The target is a YlbF family regulator from a Phycisphaerae bacterium; the sequence shown may be one domain of it.

Target sequence: MDAILKLADQLGKTIAQSKQAADYRTAREAMNAQPEAMTLLKDFTEQFGKITELTQKQQPIEPEDKHKLNDLQSKLAAQETFKAFSAAQVEYTDMMRKVSQTLLHHLQGTEGWSEQSQR

The binder is a small helical protein. Starting sequence, the first baseline: DESFILLAVFLFRLYRIAKNAKDTGDSSKARKEIKKILKTMAEVFGIPFDVDEAFRILERIVS

Co-folded model of the target and the binder:
């Protein structure tokens, strides 16, 4: 147990010191400090959600609804803080996914999986 | 909140890929990228995403 916790602590420190984690923190702070970018992000997500609901209910999407989503996307894409945040999120989430998959590579499968329970 | 922000960026990326595929008429690369993003989303949020449902929504949005 003690050796496992020491390695986990070192892994956590290494992740925290990584370029990916640092860029994500910096970009997220910049986004939080820019209300215009945060508002555009909120509005885009809500409009996407509206169209998703209409599709799931098999209801028509008005051309205005699609135009609004595209306009919000264009405004977001023009925000320098959002560009940096989007890129940083991609790299950070990809790193964390790889870390998780590396850990799982040495473990038995998830709980309750029968065939791989030699597992 | 952090979960909302993560979701929002994933949705933005999906929309951009679908829209570009519609505008250029080349969907094969876009479908691969969308599947990859949906898989990452499922791992990040701990829930599965229906790929066929996601394609239906995206195709309708950009049509």
């Amino acid at each position: 147990m003690d050796a496992i916790l020491k390695l986990a602590d070192q892994l956590g420190k290494t992740i925290a010191q990584s370029k990916q984690a640092a860029d994500y923190r910096t970009a997220r702070e910049a986004m939080n400090a820019q209300p215009e970018a945060m508002t555009l992000l909120k509005d885009f997500t809500e409009q996407f959600g509206k169209i998703t609901e209409l599709t799931q209910k098999q209801q028509p999407i008005e051309p205005e609804d699609k135009h609004k989503l595209n306009d919000l996307q264009s405004k977001l894409a023009a925000q320098e803080t959002f560009k940096a945040f989007s890129a940083a999120q991609v790299e950070y989430t990809d790193m964390m996914r790889k870390v998780s998959q590396t850990l799982l590579h040495h473990l038995q499968g998830t709980e309750g999986w029968s065939e791989q329970s030699q597992r | 909140d952090e979960s909302f922000i993560l979701l929002a960026v994933f949705l933005f990326r999906l929309y951009r890929i679908a829209k570009n595929a519609k505008d250029t008429g080349d969907s094969s690369k876009a479908r691969k990228e969308i599947k990859k993003i949906l898989k990452t989303m499922a791992e990040v949020f701990g829930i599965p995403f229906d790929v066929d449902e996601a394609f239906r929504i995206l195709e309708r949005i950009v049509s």

The structures and the binding outcomes below are both computed, none is measured, and whether any of these designs really binds is unknown.

Step 1 makes the change R16V/I57T, in the binder's first and third helices. The modelled result is a binder that holds the target worse, so the baseline stays. Arg16 hydrogen-bonds to and packs against target Gln73; Val16 keeps only the packing. Ile57 rests on target Thr52 and Thr55, and Thr57 keeps only Thr52. A likely reason is that both replacements are shorter and reach less of the target.

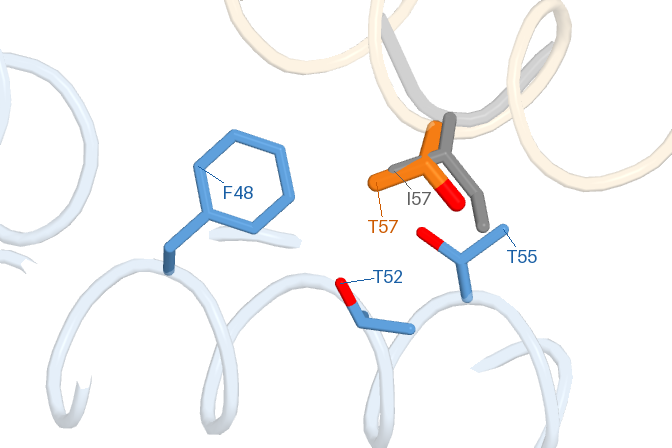
Close-up of I57T, with the old binder side chain in gray, the new one in orange, and target Phe48, Thr52 and Thr55 in blue. Dashes in these pictures mark polar contacts in a single prediction; only those that persist from model to model count as bonds in the text.

Step 2 makes the change E2L/L11G, both in helix 1. In short, likely worse binding; the baseline stays. Glu2 has a hydrogen bond to target Tyr24 and a salt bridge with target Arg28, while Leu2 only packs against the two. Leu11 sits on target Phe48, which Gly11 hardly meets. The losses plausibly come from removing a charge that pairs with arginine and a side chain that covers Phe48, though the step cannot separate them.

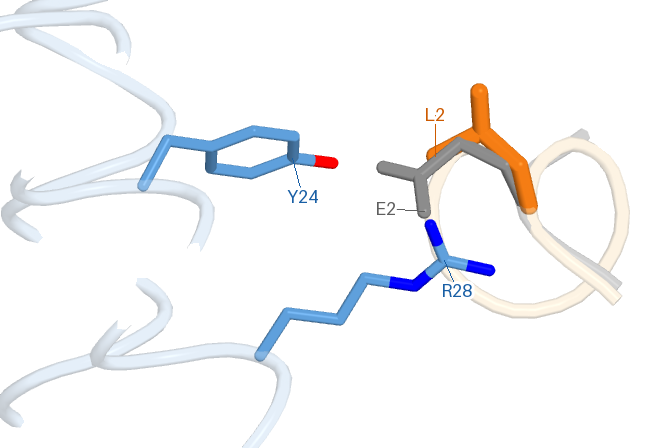
Close-up of E2L on the binder, with target Tyr24 and Arg28.

Step 3 makes the change L11F/E43P/R60Y, one residue in each helix. The calculations strongly disfavor complex formation, and the baseline stays. Phe11 keeps target Phe48 and adds Thr45. Pro43 loses Glu43's contact with target Arg97. Tyr60 still packs on target Thr55 and Ile61, but Arg60's side-chain hydrogen bonds to Thr55 and to the backbone of Gln59 are gone. Binder Ile61 also leaves target Phe48 and Leu69. Proline fits poorly within a helix, which may contribute.

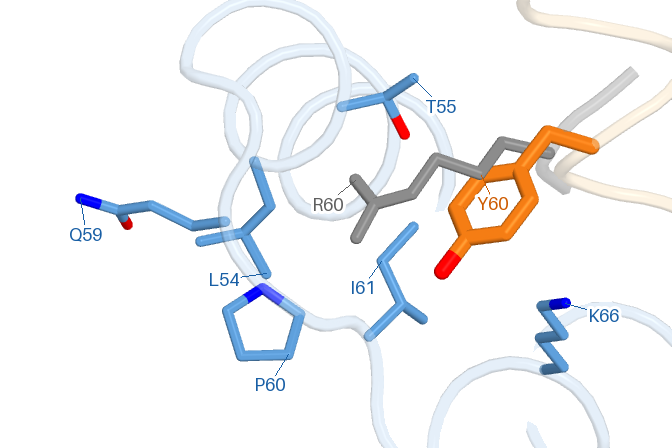
Close-up of R60Y on the binder, with target Leu54, Thr55, Gln59, Pro60, Ile61 and Lys66.

Step 4 makes the change R13Y/Y15F in helix 1. Relative to the baseline, this is expected to be a poorer binder, and it is not carried forward. Tyr13 keeps target Val90 and gains packing and a hydrogen bond at Ser86. Phe15 keeps all of Tyr15's packing, on target Phe44, Leu69, Asn70 and Gln73, but has no hydroxyl and so loses the hydrogen bond to Asn70. That loss may outweigh the gain at Ser86.

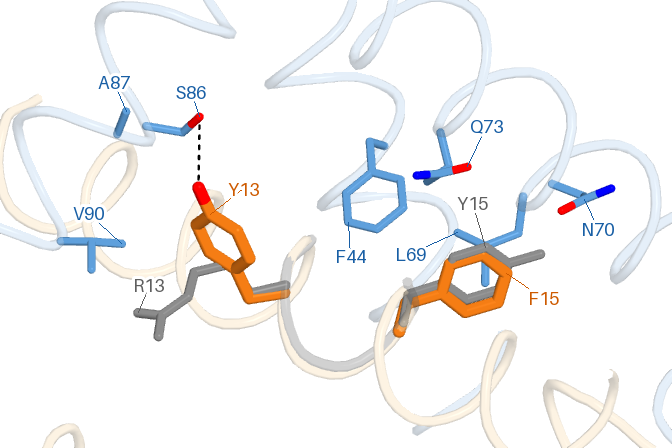
Close-up of Y15F and R13Y on the binder, with target Phe44, Leu69, Asn70, Gln73, Ser86, Ala87 and Val90.

Step 5 makes the change I5M/L6M/S28A, two residues in helix 1 and one in helix 2. The result is predicted to bind the target better, and all three changes enter the baseline. Ile5 touches target Met38 and Phe85; Met5 touches those plus Arg28, Met31, Asn32 and Leu41. Leu6 touches only target Gln89, whereas Met6 also reaches Tyr24, Tyr92 and Thr93, and its backbone hydrogen-bonds to Gln89. Residue 28 has no steady target contact before or after. Methionine's long, flexible side chain probably suits this stretch.

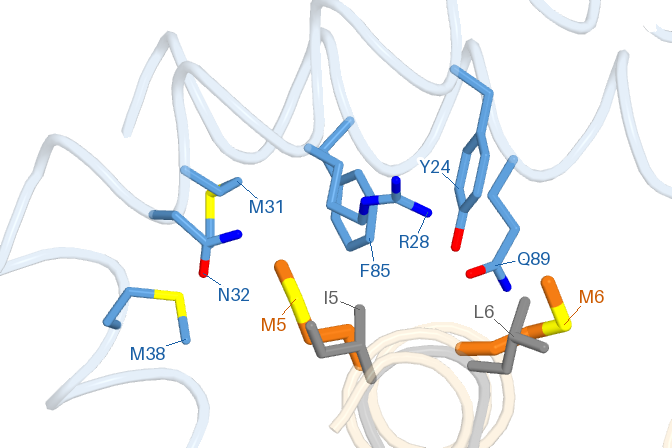
Close-up of I5M and L6M on the binder, with target Tyr24, Arg28, Met31, Asn32, Met38, Phe85 and Gln89.

Step 6 makes the change F10E/Y15N in helix 1. In short, likely much worse binding; the baseline stays. Phe10 packs on target Thr93, and Tyr15 has its packing and its hydrogen bond to target Asn70. Neither new side chain can be placed with confidence, so their contacts are unknown. Both changes give up an aromatic ring, a plausible common cause.

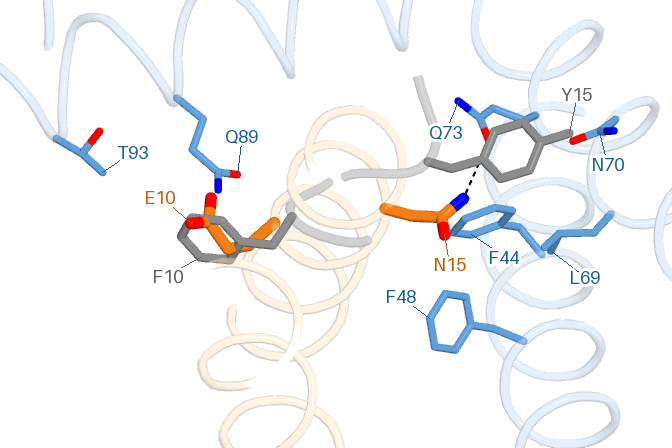
Close-up of Y15N and F10E on the binder, with target Phe44, Phe48, Leu69, Asn70, Gln73, Gln89 and Thr93.

Step 7 makes the change F4Y/F12I in helix 1 and L58W in helix 3. The calculations strongly disfavor complex formation, so the baseline stays. Tyr4 keeps target Thr45 but loses Leu41 and Lys42. Ile12 keeps Phe44, Gln73, Leu76 and Phe82 of the target but loses Ala77. Trp58 stays on target Phe48, as Leu58 does. Nearby, Met6 lets go of target Tyr92 and Thr93. Isoleucine is smaller than phenylalanine and may fill the site at position 12 less well.

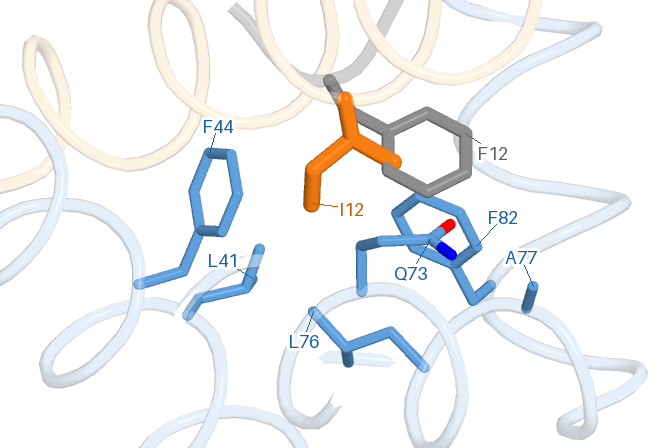
Close-up of F12I on the binder, with target Leu41, Phe44, Gln73, Leu76, Ala77 and Phe82.

Step 8 makes the change F12Y/Y15E in helix 1 and L58A in helix 3. Relative to the baseline, it is modelled as a far poorer binder and is dropped. Tyr12 keeps every target contact of Phe12. Glu15 still packs on target Phe44, Leu69 and Gln73 but loses Asn70 entirely, hydrogen bond included. Ala58 no longer meets target Phe48, probably because it is too short.

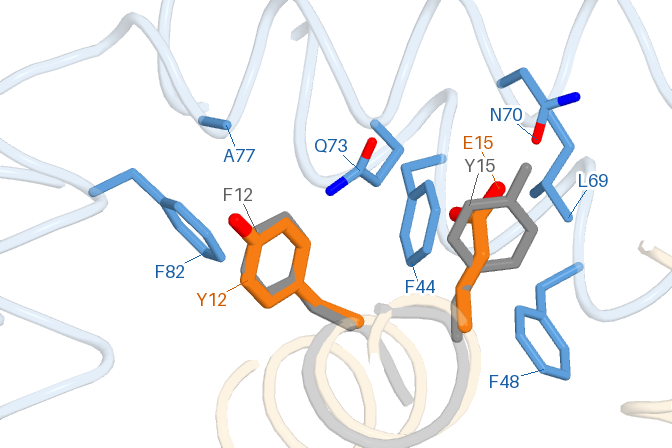
Close-up of F12Y and Y15E on the binder, with target Phe44, Phe48, Leu69, Asn70, Gln73, Ala77 and Phe82.

Step 9 makes the change M6A/A8L in helix 1. The prediction is much worse binding, and the baseline stays. Ala6 keeps the backbone hydrogen bond to target Gln89 but none of Met6's packing on Tyr24, Gln89, Tyr92 and Thr93, as expected of so short a side chain. Leu8 keeps target Leu41 and adds Thr45, while neighboring Phe4 loses Leu41, Lys42 and Thr45.

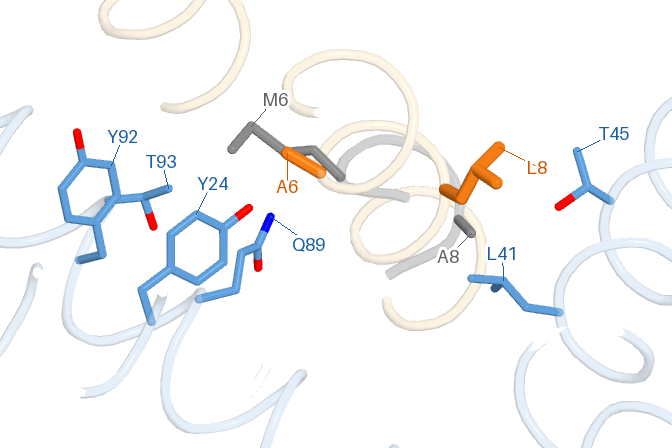
Close-up of M6A and A8L on the binder, with target Tyr24, Leu41, Thr45, Gln89, Tyr92 and Thr93.

Step 10 makes the change F12I/Y15Q in helix 1. In short, likely much worse binding; the baseline stays. Ile12 again loses target Ala77. Gln15 keeps the hydrogen bond to target Asn70 but none of Tyr15's packing, the reverse of Phe15 in step 4. Met6 also leaves target Tyr24, Tyr92 and Thr93. Polar glutamine seems a poor stand-in for an aromatic ring here, though Ile12 may share the blame.

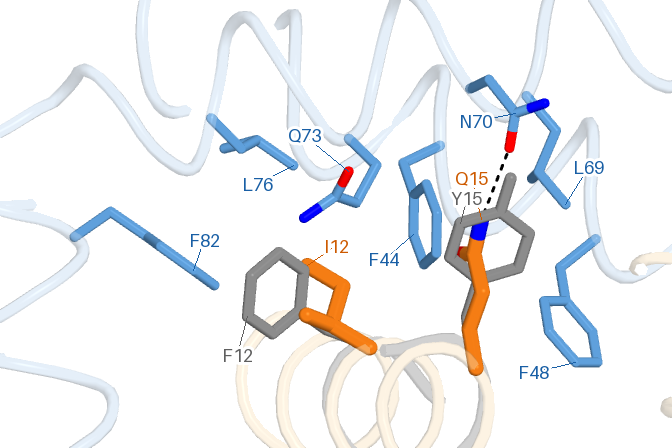
Close-up of F12I and Y15Q on the binder, with target Phe44, Phe48, Leu69, Asn70, Gln73, Leu76 and Phe82.

Step 11 makes the change M5G/A8E/F12Y in helix 1. The calculations disfavor complex formation, and the baseline stays. Gly5 has no side chain to cover Met5's six target residues, a likely cost; it gains only a backbone hydrogen bond to target Gln89. Glu8 packs on target Leu41 and Thr45. Tyr12 gains a hydrogen bond to Gln73 but loses Ala77. Phe4 trades Lys42 and Thr45 for Met38.

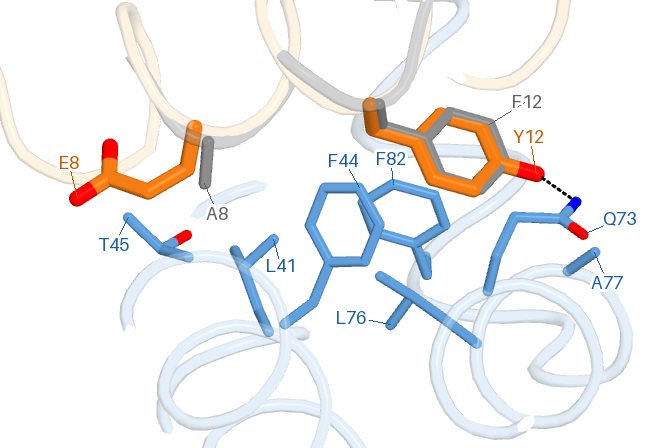
Close-up of F12Y and A8E on the binder, with target Leu41, Phe44, Thr45, Gln73, Leu76, Ala77 and Phe82.

Step 12 makes the change E43T/R56I, in helices 2 and 3. Relative to the baseline, it is predicted to be a better binder, and both changes are carried forward. The contacts do not explain why. Glu43 only grazes target Arg97, and Thr43 has no steady contact; residue 56 just brushes target Thr55 either way.

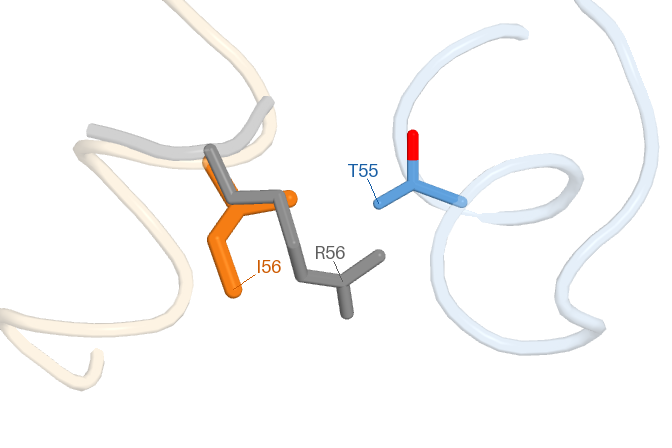
Close-up of R56I on the binder, with target Thr55.

Step 13 makes the change T40N/V44Q in helix 2 and R60I in helix 3. It is expected to bind the target worse, and the baseline stays. Asn40 packs on target Thr93 and Arg97 and hydrogen-bonds to Asp94 and Arg97. Gln44 moves from target Met96 to Thr93. Ile60 keeps Thr55 but loses Ile61 and both of Arg60's hydrogen bonds, which isoleucine's side chain cannot form. The new polar contacts do not appear to make up for the losses.

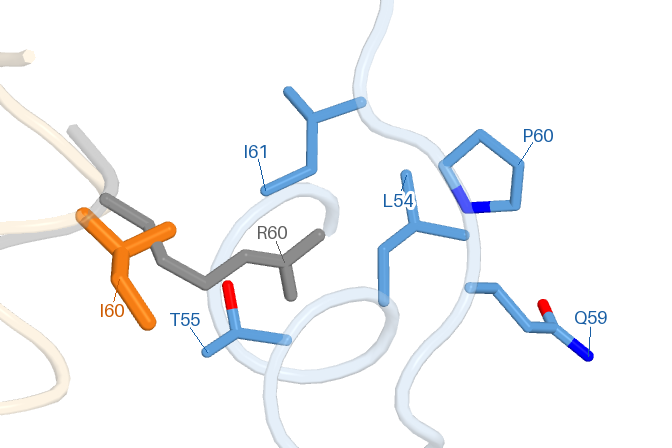
Close-up of R60I on the binder, with target Leu54, Thr55, Gln59, Pro60 and Ile61.

Step 14 makes the change K36R/V44Q in helix 2 and R60I in helix 3. In short, likely much worse binding; the baseline stays. The whole pose shifts, so individual contacts say little about individual changes. Arg36 and Ile60 have no steady target contact, Gln44 only skims Thr55, and Met6 loses Gln89 and Tyr92. The contacts do not show which change moves the binder.

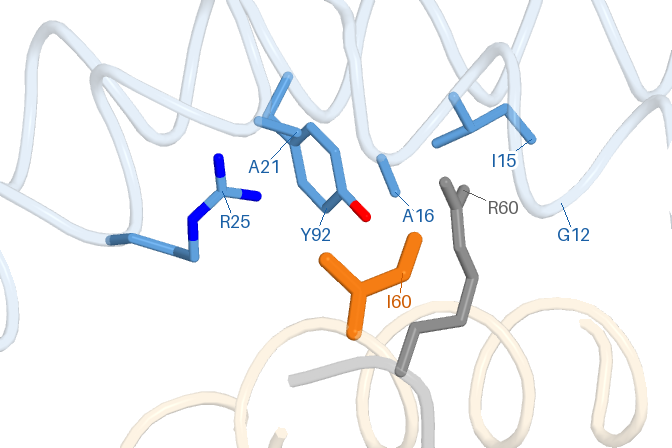
Close-up of R60I, the old binder laid onto the new pose, with target Gly12, Ile15, Ala16, Ala21, Arg25 and Tyr92.

Step 15 makes the change K39E/I57D, in helices 2 and 3. The calculations disfavor complex formation, and the baseline stays. Lys39 packs on target Gln118, and Glu39 does not. Ile57 covers target Phe48, Thr52 and Thr55; Asp57 keeps only Thr55. A charged aspartate is probably a poor match for the greasy Phe48.

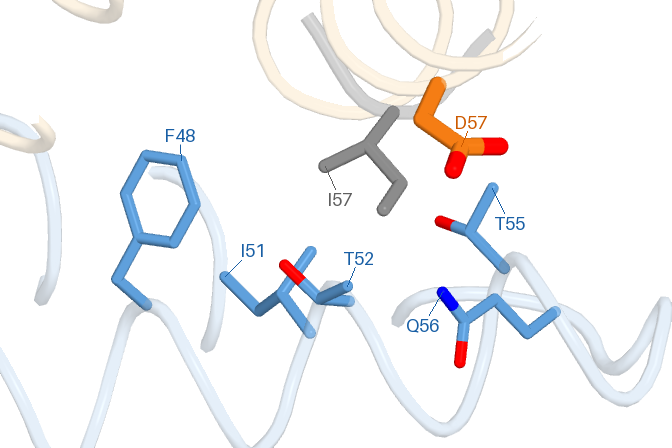
Close-up of I57D on the binder, with target Phe48, Ile51, Thr52, Thr55 and Gln56.

Step 16 makes the change K36R/V44Q in helix 2 and P48E in the following loop. Relative to the baseline, it is modelled as a poorer binder and is dropped. Arg36 stops packing on target Arg97, yet its like charge stays close by. Gln44 again swaps Met96 for Thr93, perhaps because a polar side chain suits Met96 less than valine does. Residue 48 has no steady contact before or after. Arg13 loses its hydrogen bonds to target Gln89 and Thr93.

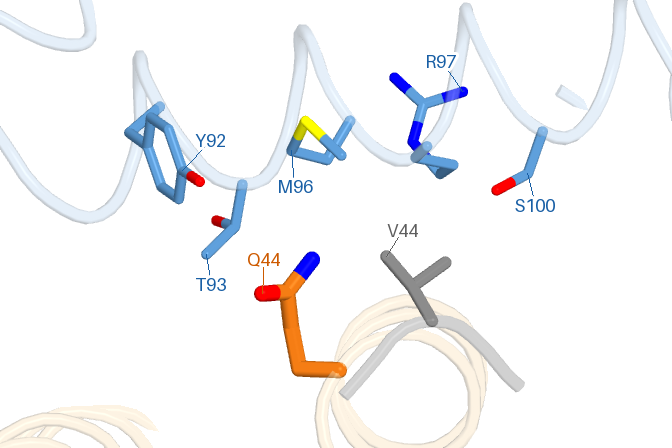
Close-up of V44Q on the binder, with target Tyr92, Thr93, Met96, Arg97 and Ser100.

Step 17 makes the change T40N/R60I, in helices 2 and 3. The prediction is worse binding, and the baseline stays. This is step 13 without V44Q, so Gln44 is not needed for a loss. Asn40 packs on target Arg97 but makes no hydrogen bond this time. Ile60 again keeps only Thr55, and the missing hydrogen bonds of Arg60 are a plausible cost.

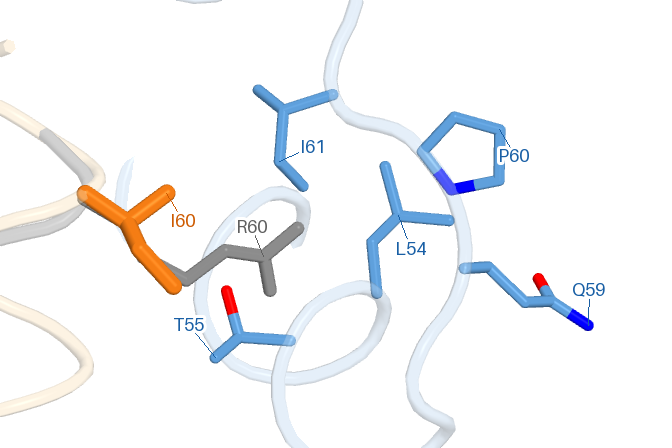
Close-up of R60I on the binder, with target Leu54, Thr55, Gln59, Pro60 and Ile61.

Step 18 makes the change L11F/K39E, in helices 1 and 2. In short, likely worse binding; the baseline stays. Phe11 keeps target Phe48 and adds Thr45, as in step 3. Glu39 again loses Gln118. Tyr15 leaves target Phe44, and Ser63 loses its side-chain hydrogen bond to target Lys66. The larger ring at position 11 may disturb its surroundings more than its extra contact helps.

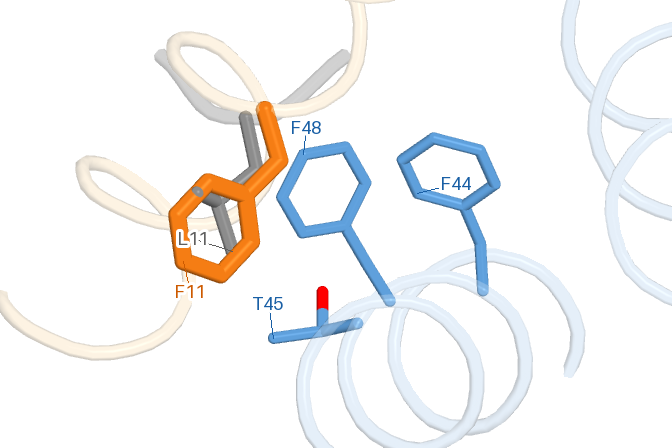
Close-up of L11F on the binder, with target Phe44, Thr45 and Phe48.

The best design is therefore the baseline set at step 12, carrying I5M/L6M/S28A/E43T/R56I. It is predicted to bind far better than the starting design.

Final sequence: DESFMMLAVFLFRLYRIAKNAKDTGDSAKARKEIKKILKTMATVFGIPFDVDEAFIILERIVS

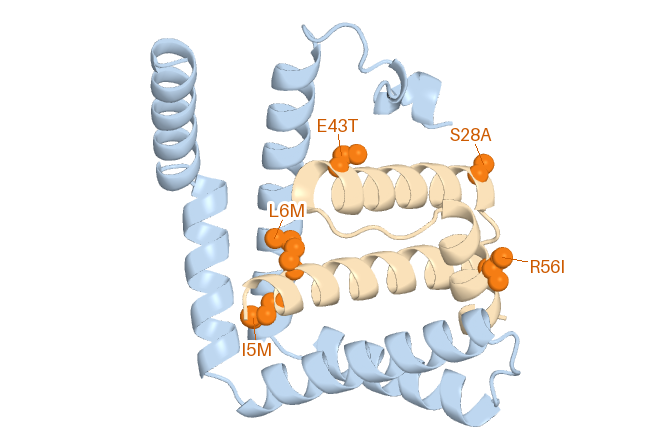
The whole final complex, with the target in pale blue, the binder in pale orange, and the side chains that differ from the start as orange spheres.

What this target wants, as far as the predictions show, is a mostly greasy first helix with a few well-placed polar groups. They favor long, flexible methionines at positions 5 and 6, facing target Met38, Phe85, Tyr92 and their neighbors. Position 12 favors phenylalanine among target Phe44, Leu76, Ala77 and Phe82; isoleucine and tyrosine appear only in losing combinations. Position 15 favors tyrosine, which both packs and hydrogen-bonds to Asn70: phenylalanine, asparagine, glutamate and glutamine all come with losses. Leucine looks the right size at position 11, against Phe48, and Glu2 suits Arg28.

On helix 3, the predictions favor isoleucine at 57 and leucine at 58 around Phe48, and arginine at 60 for its hydrogen bonds to Thr55 and Gln59. On helix 2, valine at 44 and lysine at 39 look worth keeping. The things to avoid are short or charged side chains where the binder covers greasy residues, and trading Arg60 for a side chain without its hydrogen bonds. Nearly all of these changes were tried in combination, so each position's share remains uncertain, and the gain from E43T/R56I remains unexplained.